# Mutating an antibody Fv against a PRD domain-containing protein

The binder covered a largely helical surface near the N-terminus of a PRD domain-containing protein from Eubacteriales. Acidic, basic and amide side chains lay close together there, alongside a small hydrophobic patch.

Target sequence: MELTLRLDILRDAGQLSKENYNKIIQVINYFEEKRGVKLLEDNASMFITHLCSALGRIEENNLVNKLDDVVAQSLKENENYDEALKVAKDLEAVLGEIPDSELDFIVMHVCTLI

Starting Fv: VH: QVQLQQSGTELKKPGASVKISCKATGYIYKYDSIEWIKQRPGHGLEWIGEINPSSGRTNYNENFKGKATFTANTSSNTVYMQLSSLTSEDSAVYYCARSRPDINIDYWGQGTLVTVSA VL: DIVMTQSQKFMSTSVGDRVSVTCKASQNIINALAWYQEKPGQSPKTLIYSATSRFSGVPDRFTGSASGTDFTLTITNVQSEDLAEYFCQQLFKDPDTFGGGTKLEIK

Co-folded model of the target and the binder:
Amino acid sequence: MELTLRLDILRDAGQLSKENYNKIIQVINYFEEKRGVKLLEDNASMFITHLCSALGRIEENNLVNKLDDVVAQSLKENENYDEALKVAKDLEAVLGEIPDSELDFIVMHVCTLI
Amino acid sequence: QVQLQQSGTELKKPGASVKISCKATGYIYKYDSIEWIKQRPGHGLEWIGEINPSSGRTNYNENFKGKATFTANTSSNTVYMQLSSLTSEDSAVYYCARSRPDINIDYWGQGTLVTVSA
Amino acid sequence: DIVMTQSQKFMSTSVGDRVSVTCKASQNIINALAWYQEKPGQSPKTLIYSATSRFSGVPDRFTGSASGTDFTLTITNVQSEDLAEYFCQQLFKDPDTFGGGTKLEIK
């Protein structure tokens, strides 16, 4: 299944707004253009699905519990952590401000992509 | 590579309804939509809404809810727009257009002129 | 609703010239913008999508550009067949909205 097909399915099901669809397309473009990483179903389906859900939660002010403290500490020890955090901050130009409760989850996914 | 053929000119009296067809030939992706656009001289272009011809799912501009109704015949790749309770404000050219999720509108129908007069 | 403003309703140019049609969005639309050409007696045709991408078959003398919420369609080496009305449209958020149009006349 192609990554854009996943987005089309979510949008058609009413689970992804047109606005958020456009934001996700720009995230995909960011990785290819700025990081040289082509996001595909095989490498990014979980990241993209998570991002779609997170944007919906942010719009509804439906906060999630932040990442477990033990896992969050392990995340900061990842060799890609600093660069992944920079990527997550760059994505705010497209996604809008990322709440603290969502940030570590996004950084965790980005660590696996870069 | 997609062609959109609309039904012909309509002349109607106030209070009547009209049904415009739009037939797509060529490949239609499952998540493509057909968009409907109103053009009046001096009023520019207005988006009426869209219908997915494969599923029949619709999305309307709030300003056209109650005025426009979309339906689809999936087996013939034909969509329809019905305009109800016509007034002179409904006199316009109406376009259908194919929209792909990431490109949006790429191909336009030829337009259908609707004239509403007493 | 997102308001799309084309401040120039009419523009006049000559064959061979460069002309720019402008469009301003009332908010950030992250380049979800299209340009359409409507020639007299014809239905609109898509020229540009995603603010800068040329649609298939569109000559390279048509260029889309963006700076923030300001969008520009530039036509170089204008040809007589470019006599048309040009519209922008935002496709970021429903309802999709169009600019008021710019009529390009060729002297």

All structures were predicted, and each outcome reflects a computed rating of the interface, not a measurement. Residues are numbered sequentially along each chain, without a standard antibody scheme.

In the starting design, the heavy chain lay against the target's Leu5, Asp8, Ile9 and Asp12, while the light chain covered its Lys18, Glu19, Asn22, Lys23 and Gln26. This design was the first lead, and each trial mutated the current lead and was compared with it.

## 1. Heavy-chain Y31N

The Y31N mutation in CDR-H1 ranked far lower than the starting design. Heavy-chain Tyr31 had packed against the target's Leu5, Asp8, Ile9 and Asp12, whereas the asparagine variant could not be placed reliably. A small polar amide probably could not replace the broad ring covering the leucine and isoleucine.

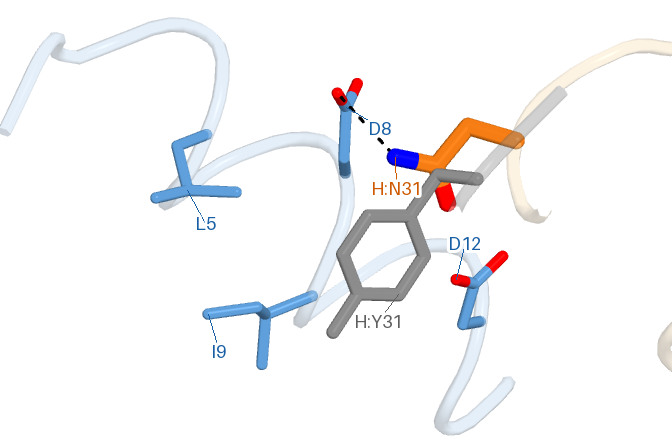
Heavy-chain Y31N beside target Leu5, Asp8, Ile9 and Asp12, with the old side chain in gray, the new one in orange and target residues in blue. The close-ups each come from a single predicted structure, whose polar contacts are dashed; the text goes by what most predictions agree on, which may be fewer bonds.

## 2. Heavy-chain R57K

With R57K in CDR-H2, the design ranked far lower. Heavy-chain Arg57 had formed a salt bridge with target Asp12, and lysine yielded no dependable model of the complex. Positive charge alone was evidently insufficient, perhaps because lysine lacks arginine's wide, flat end group.

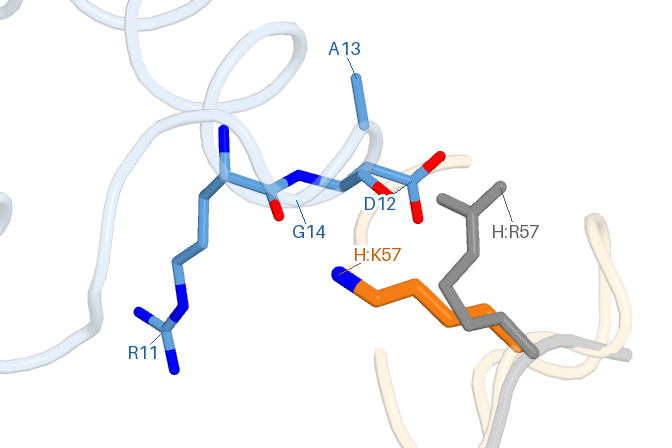
Heavy-chain R57K, laid onto the earlier design's pose, near target Arg11, Asp12, Ala13 and Gly14.

## 3. Light-chain I30N

I30N in CDR-L1 left the ranking essentially unchanged. Light-chain Ile30 had rested on the target's Asn22, Lys23 and Gln26, while asparagine instead hydrogen-bonded to target Glu59. The polar contact may have offset the lost packing, and the lead kept isoleucine.

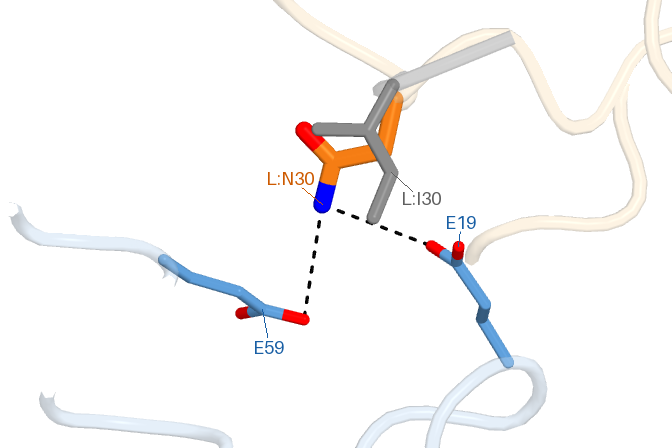
Light-chain I30N near target Glu19 and Glu59, with the old binder laid onto the new pose.

## 4. Light-chain L91Q

L91Q in CDR-L3 ranked higher, and the variant became the current lead. Leucine and glutamine at this light-chain position both made a backbone hydrogen bond to target Asn22, so the contacts did not explain the gain.

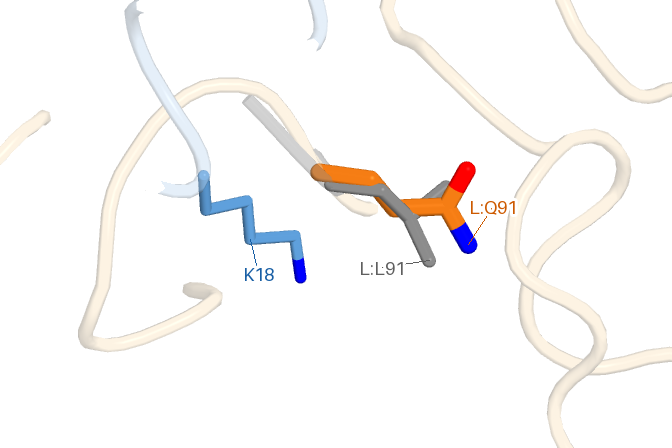
Light-chain L91Q shown with target Lys18.

## 5. Heavy-chain P101L

The P101L variant, mutated in CDR-H3, ranked about level with the current lead and was not kept. Heavy-chain Pro101 had packed on target Asp8, whereas leucine reached the target's Leu7, Arg11 and Tyr21.

Heavy-chain Glu50 and light-chain Asp94 gained salt bridges to target Arg11. However, light-chain Ile30 lost its packing on target Asn22 and Lys23, and light-chain Phe92 also left that lysine. The gains and losses appeared to cancel.

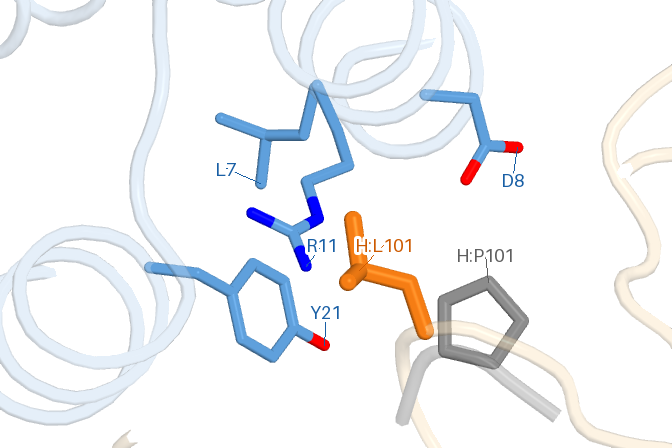
Heavy-chain P101L among target Leu7, Asp8, Arg11 and Tyr21.

## 6. Heavy-chain S33Y

Introducing S33Y in CDR-H1 gave a design that ranked higher and was carried forward together with light-chain L91Q. Heavy-chain Ser33 had made no consistent contact, but tyrosine packed on target Arg11 and hydrogen-bonded to target Asp12. Its ring and hydroxyl plausibly suited this neighbouring pair, offering a flat face to one and a donor to the other.

Nearby, heavy-chain Ser55 gained a hydrogen bond to target Asp12, and heavy-chain Arg57 to the backbone of target Arg11. Light-chain Asp94 also began to pack on target Lys18.

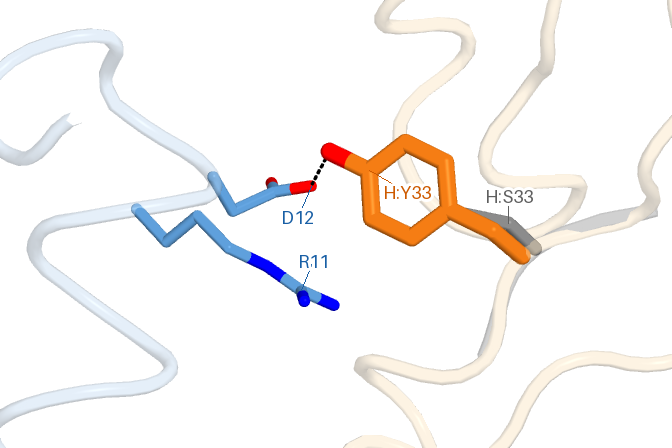
Heavy-chain S33Y beside target Arg11 and Asp12.

## 7. Light-chain I30R

I30R ranked lower than the current lead. The binder adopted a different pose, and the packing of light-chain Ile30 on target Asn22, Lys23 and Gln26 gave way to an arginine lying against target Glu19. Its positive charge sat close to that of target Lys23, and repulsion between them may have contributed.

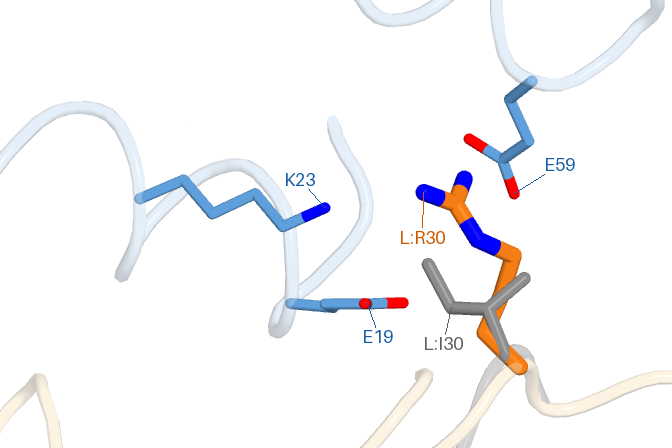
Light-chain I30R near target Glu19, Lys23 and Glu59, with the old binder laid onto the new pose.

## 8. Light-chain F92L

The design also ranked lower with F92L in CDR-L3. Leucine preserved the backbone hydrogen bonds and packing that light-chain Phe92 had made with target Glu19 and Asn22, but it did not reach target Lys23.

Elsewhere, heavy-chain Ser55 and Arg57 lost their hydrogen bonds to target Asp12 and the Arg11 backbone, respectively, and light-chain Asp94 stopped packing on target Lys18. The larger aromatic side chain may therefore have helped seat the whole Fv.

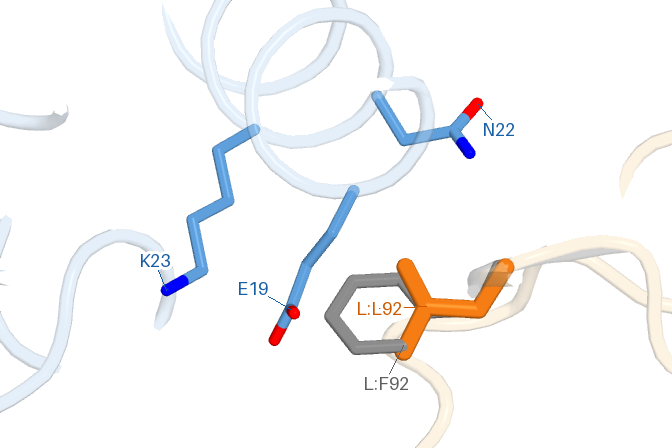
Light-chain F92L against target Glu19, Asn22 and Lys23.

## 9. Heavy-chain R57Y

R57Y made no appreciable difference to the ranking, and arginine was retained. In the current lead, heavy-chain Arg57 hydrogen-bonded to the target backbone at Arg11 and Asp12 and packed on Asp12. Tyrosine simply packed on target Asp12 and Gly14. Heavy-chain Tyr29 also lost its packing on target Asp8, as did light-chain Ile30 on target Asn22 and Lys23.

Since neutral tyrosine was tolerated and lysine had not been, a large planar group seemed to matter more here than positive charge.

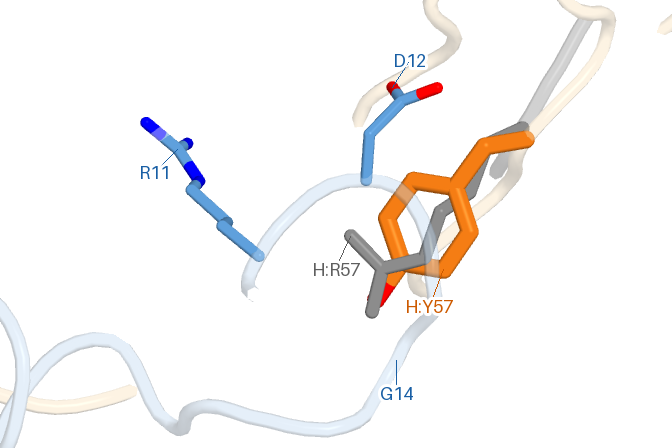
Heavy-chain R57Y beside target Arg11, Asp12 and Gly14.

## 10. Light-chain I30V

After I30V, the ranking stayed about the same. The shorter valine gave up light-chain Ile30's contact with target Lys23, but it still packed on target Asn22 and Gln26 and added a backbone hydrogen bond to Gln26. This looked like an even exchange, and the mutation was not adopted.

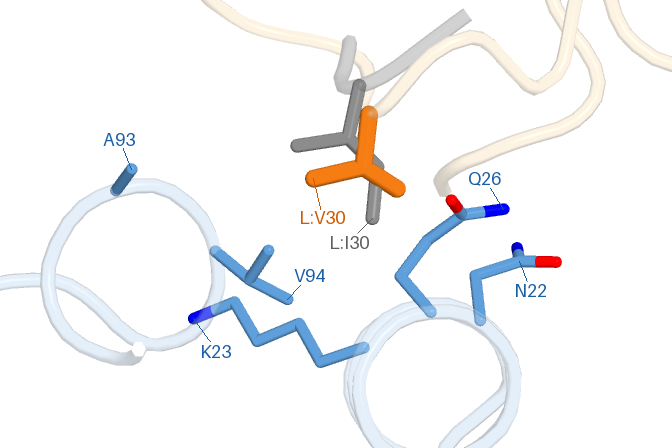
Light-chain I30V near target Asn22, Lys23, Gln26, Ala93 and Val94.

## 11. Light-chain D96Y

D96Y in CDR-L3 ranked far lower. Light-chain Asp96 had formed a salt bridge with target Lys18, and with tyrosine the binder's placement became uncertain. Loss of the charge pair was a likely cause, although the ring's bulk could also have interfered.

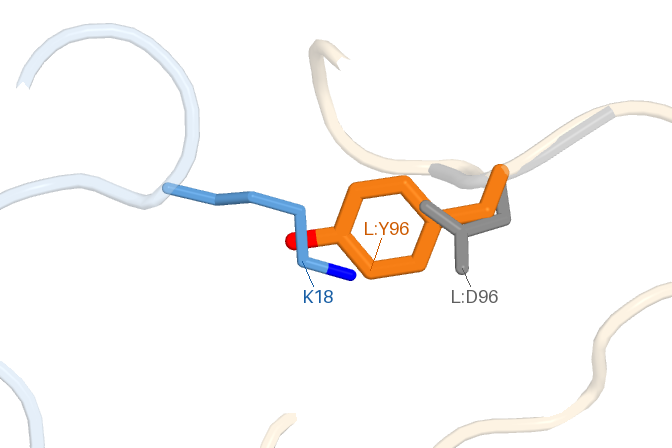
Light-chain D96Y, laid onto the earlier design's pose, near target Lys18.

## 12. Heavy-chain R57D

A far lower ranking followed R57D. Heavy-chain Arg57 had lain against target Asp12 and hydrogen-bonded to the backbone there and at Arg11, but no trustworthy complex emerged with aspartate. This short side chain lacked the broad surface shared by arginine and tyrosine, and it may also have been repelled by target Asp12.

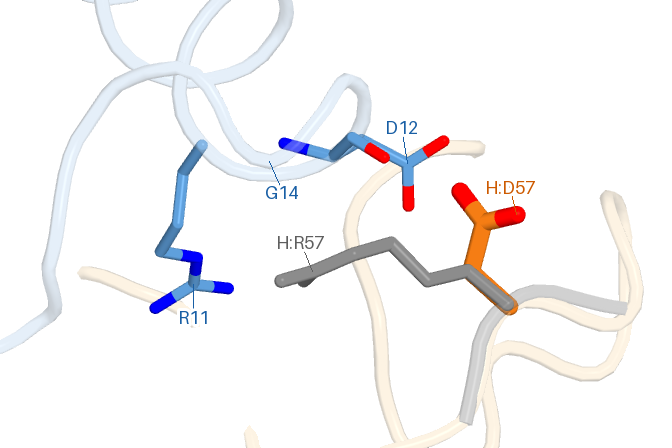
Heavy-chain R57D, laid onto the earlier design's pose, near target Arg11, Asp12 and Gly14.

## 13. Light-chain D94Y

The D94Y variant, mutated in CDR-L3, ranked far lower than the current lead. Tyrosine still packed on target Lys18, as light-chain Asp94 had, but it could not form the salt bridge. Heavy-chain Ser55 and Arg57 also lost their hydrogen bonds to target Asp12 and the Arg11 backbone, respectively. Together with trial 11, this suggested that target Lys18 needed acidic partners, for which aromatic packing was a poor substitute.

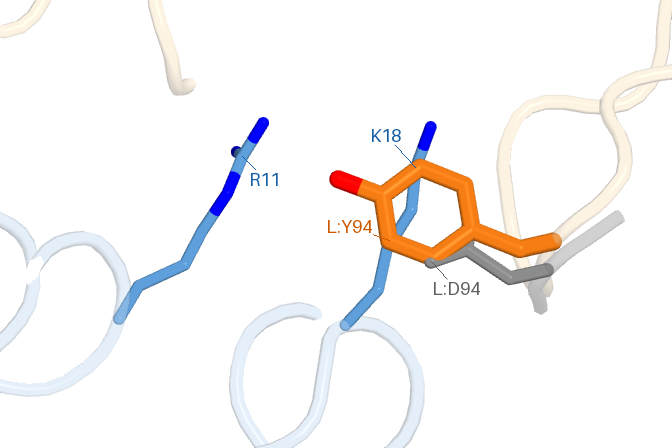
Light-chain D94Y shown with target Arg11 and Lys18.

## 14. Heavy-chain P101G

P101G ranked lower. Where heavy-chain Pro101 had packed on target Asp8, glycine only grazed the target's Asp8 and Tyr21. Heavy-chain Asp102 and light-chain Asp94 gained salt bridges to target Arg11, and heavy-chain Ile103 packed on target Tyr21, yet these did not compensate. Given that leucine had been tolerated, the position probably needed some nonpolar bulk, and glycine may also have loosened the loop.

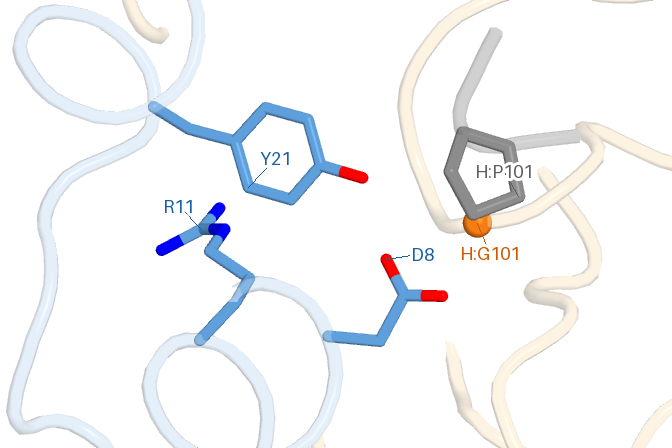
Heavy-chain P101G near target Asp8, Arg11 and Tyr21.

## 15. Heavy-chain Y33H

With Y33H, the design ranked lower. Heavy-chain Tyr33 had packed on target Arg11 and hydrogen-bonded to target Asp12, whereas histidine kept no stable contact. Heavy-chain Asn52 and Ser55 lost their hydrogen bonds to Asp12 as well, and light-chain Phe92 lost its backbone bond to target Glu19. Like the original serine, histidine was probably too short to do tyrosine's job.

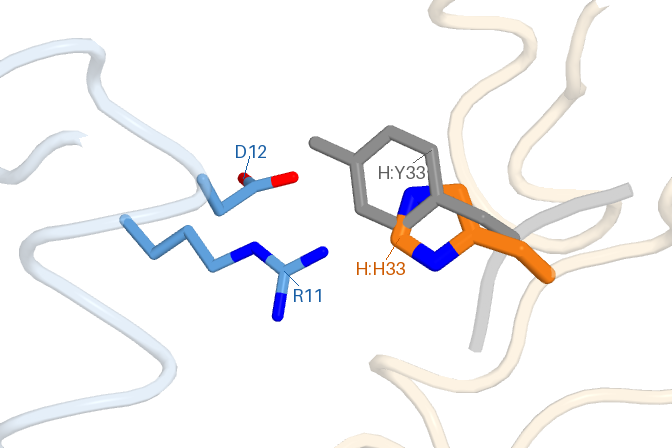
Heavy-chain Y33H beside target Arg11 and Asp12.

## 16. Light-chain I30F

I30F ranked higher and was carried forward. Light-chain Ile30 had packed on target Asn22, Lys23 and Gln26. Phenylalanine kept the Gln26 contact and extended to target Val94, on a helix distant in sequence. Light-chain Asn31 gained a hydrogen bond to target Gln26, while heavy-chain Tyr29 lost its packing on target Asp8. Reaching the nonpolar valine may explain why phenylalanine improved the ranking when asparagine, valine and arginine had not.

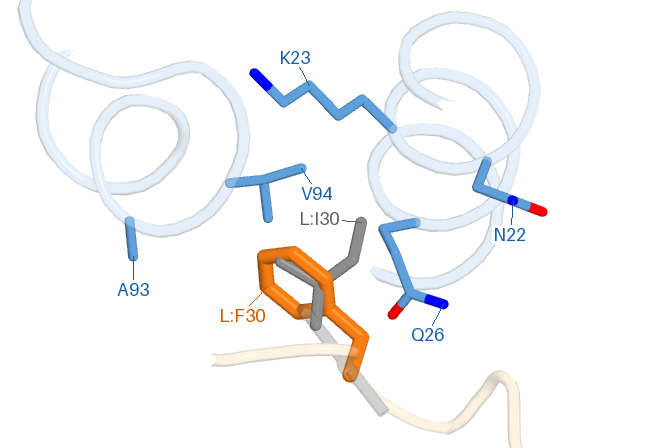
Light-chain I30F near target Asn22, Lys23, Gln26, Ala93 and Val94.

## The final design and what the target favors

The best design combined heavy-chain S33Y with light-chain I30F/L91Q. It ranked far higher than the starting Fv, and its interface was predicted with confidence, although actual binding remains untested.

Final Fv: VH: QVQLQQSGTELKKPGASVKISCKATGYIYKYDYIEWIKQRPGHGLEWIGEINPSSGRTNYNENFKGKATFTANTSSNTVYMQLSSLTSEDSAVYYCARSRPDINIDYWGQGTLVTVSA VL: DIVMTQSQKFMSTSVGDRVSVTCKASQNIFNALAWYQEKPGQSPKTLIYSATSRFSGVPDRFTGSASGTDFTLTITNVQSEDLAEYFCQQQFKDPDTFGGGTKLEIK

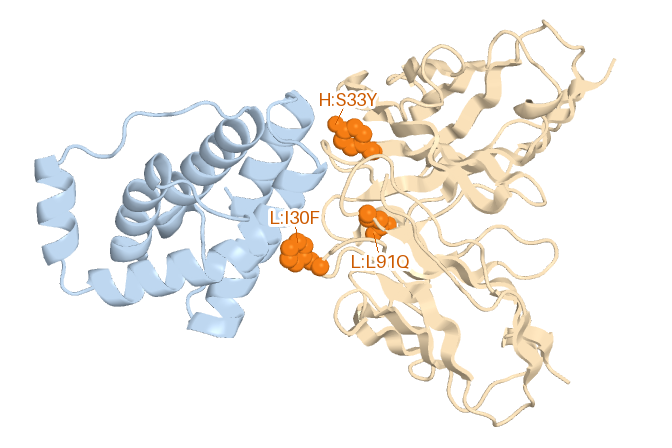
The whole final complex, with the target in pale blue, the binder in pale orange and the side chains that differ from the start as orange spheres.

On the heavy-chain side, the predictions favor tyrosine at position 31 to cover the target's Leu5 and Ile9, and at position 33 to span its Arg11 and Asp12. In the final model, heavy-chain Glu50 paired with that arginine, Asn52 and Ser55 hydrogen-bonded to that aspartate, and Tyr29 hydrogen-bonded to target Asp8. Heavy-chain position 57 appears to need a large planar side chain, such as arginine or tyrosine, and position 101 a nonpolar one, such as proline or leucine.

On the light-chain side, the predictions favor aspartates at positions 94 and 96 facing target Lys18. They also favor phenylalanine at position 92 across target Glu19, Asn22 and Lys23, and at position 30 against target Gln26 and Val94. Light-chain Lys93 supplied a salt bridge to target Glu19, and glutamine was preferred to leucine at position 91 for reasons that remained unclear.

The predictions argue against shrinking heavy-chain Tyr31, Tyr33 or light-chain Phe92, and against lysine or aspartate at heavy-chain position 57 or glycine at 101. They likewise disfavor arginine at light-chain position 30, near target Lys23, and trading either acidic partner of target Lys18 for an aromatic ring.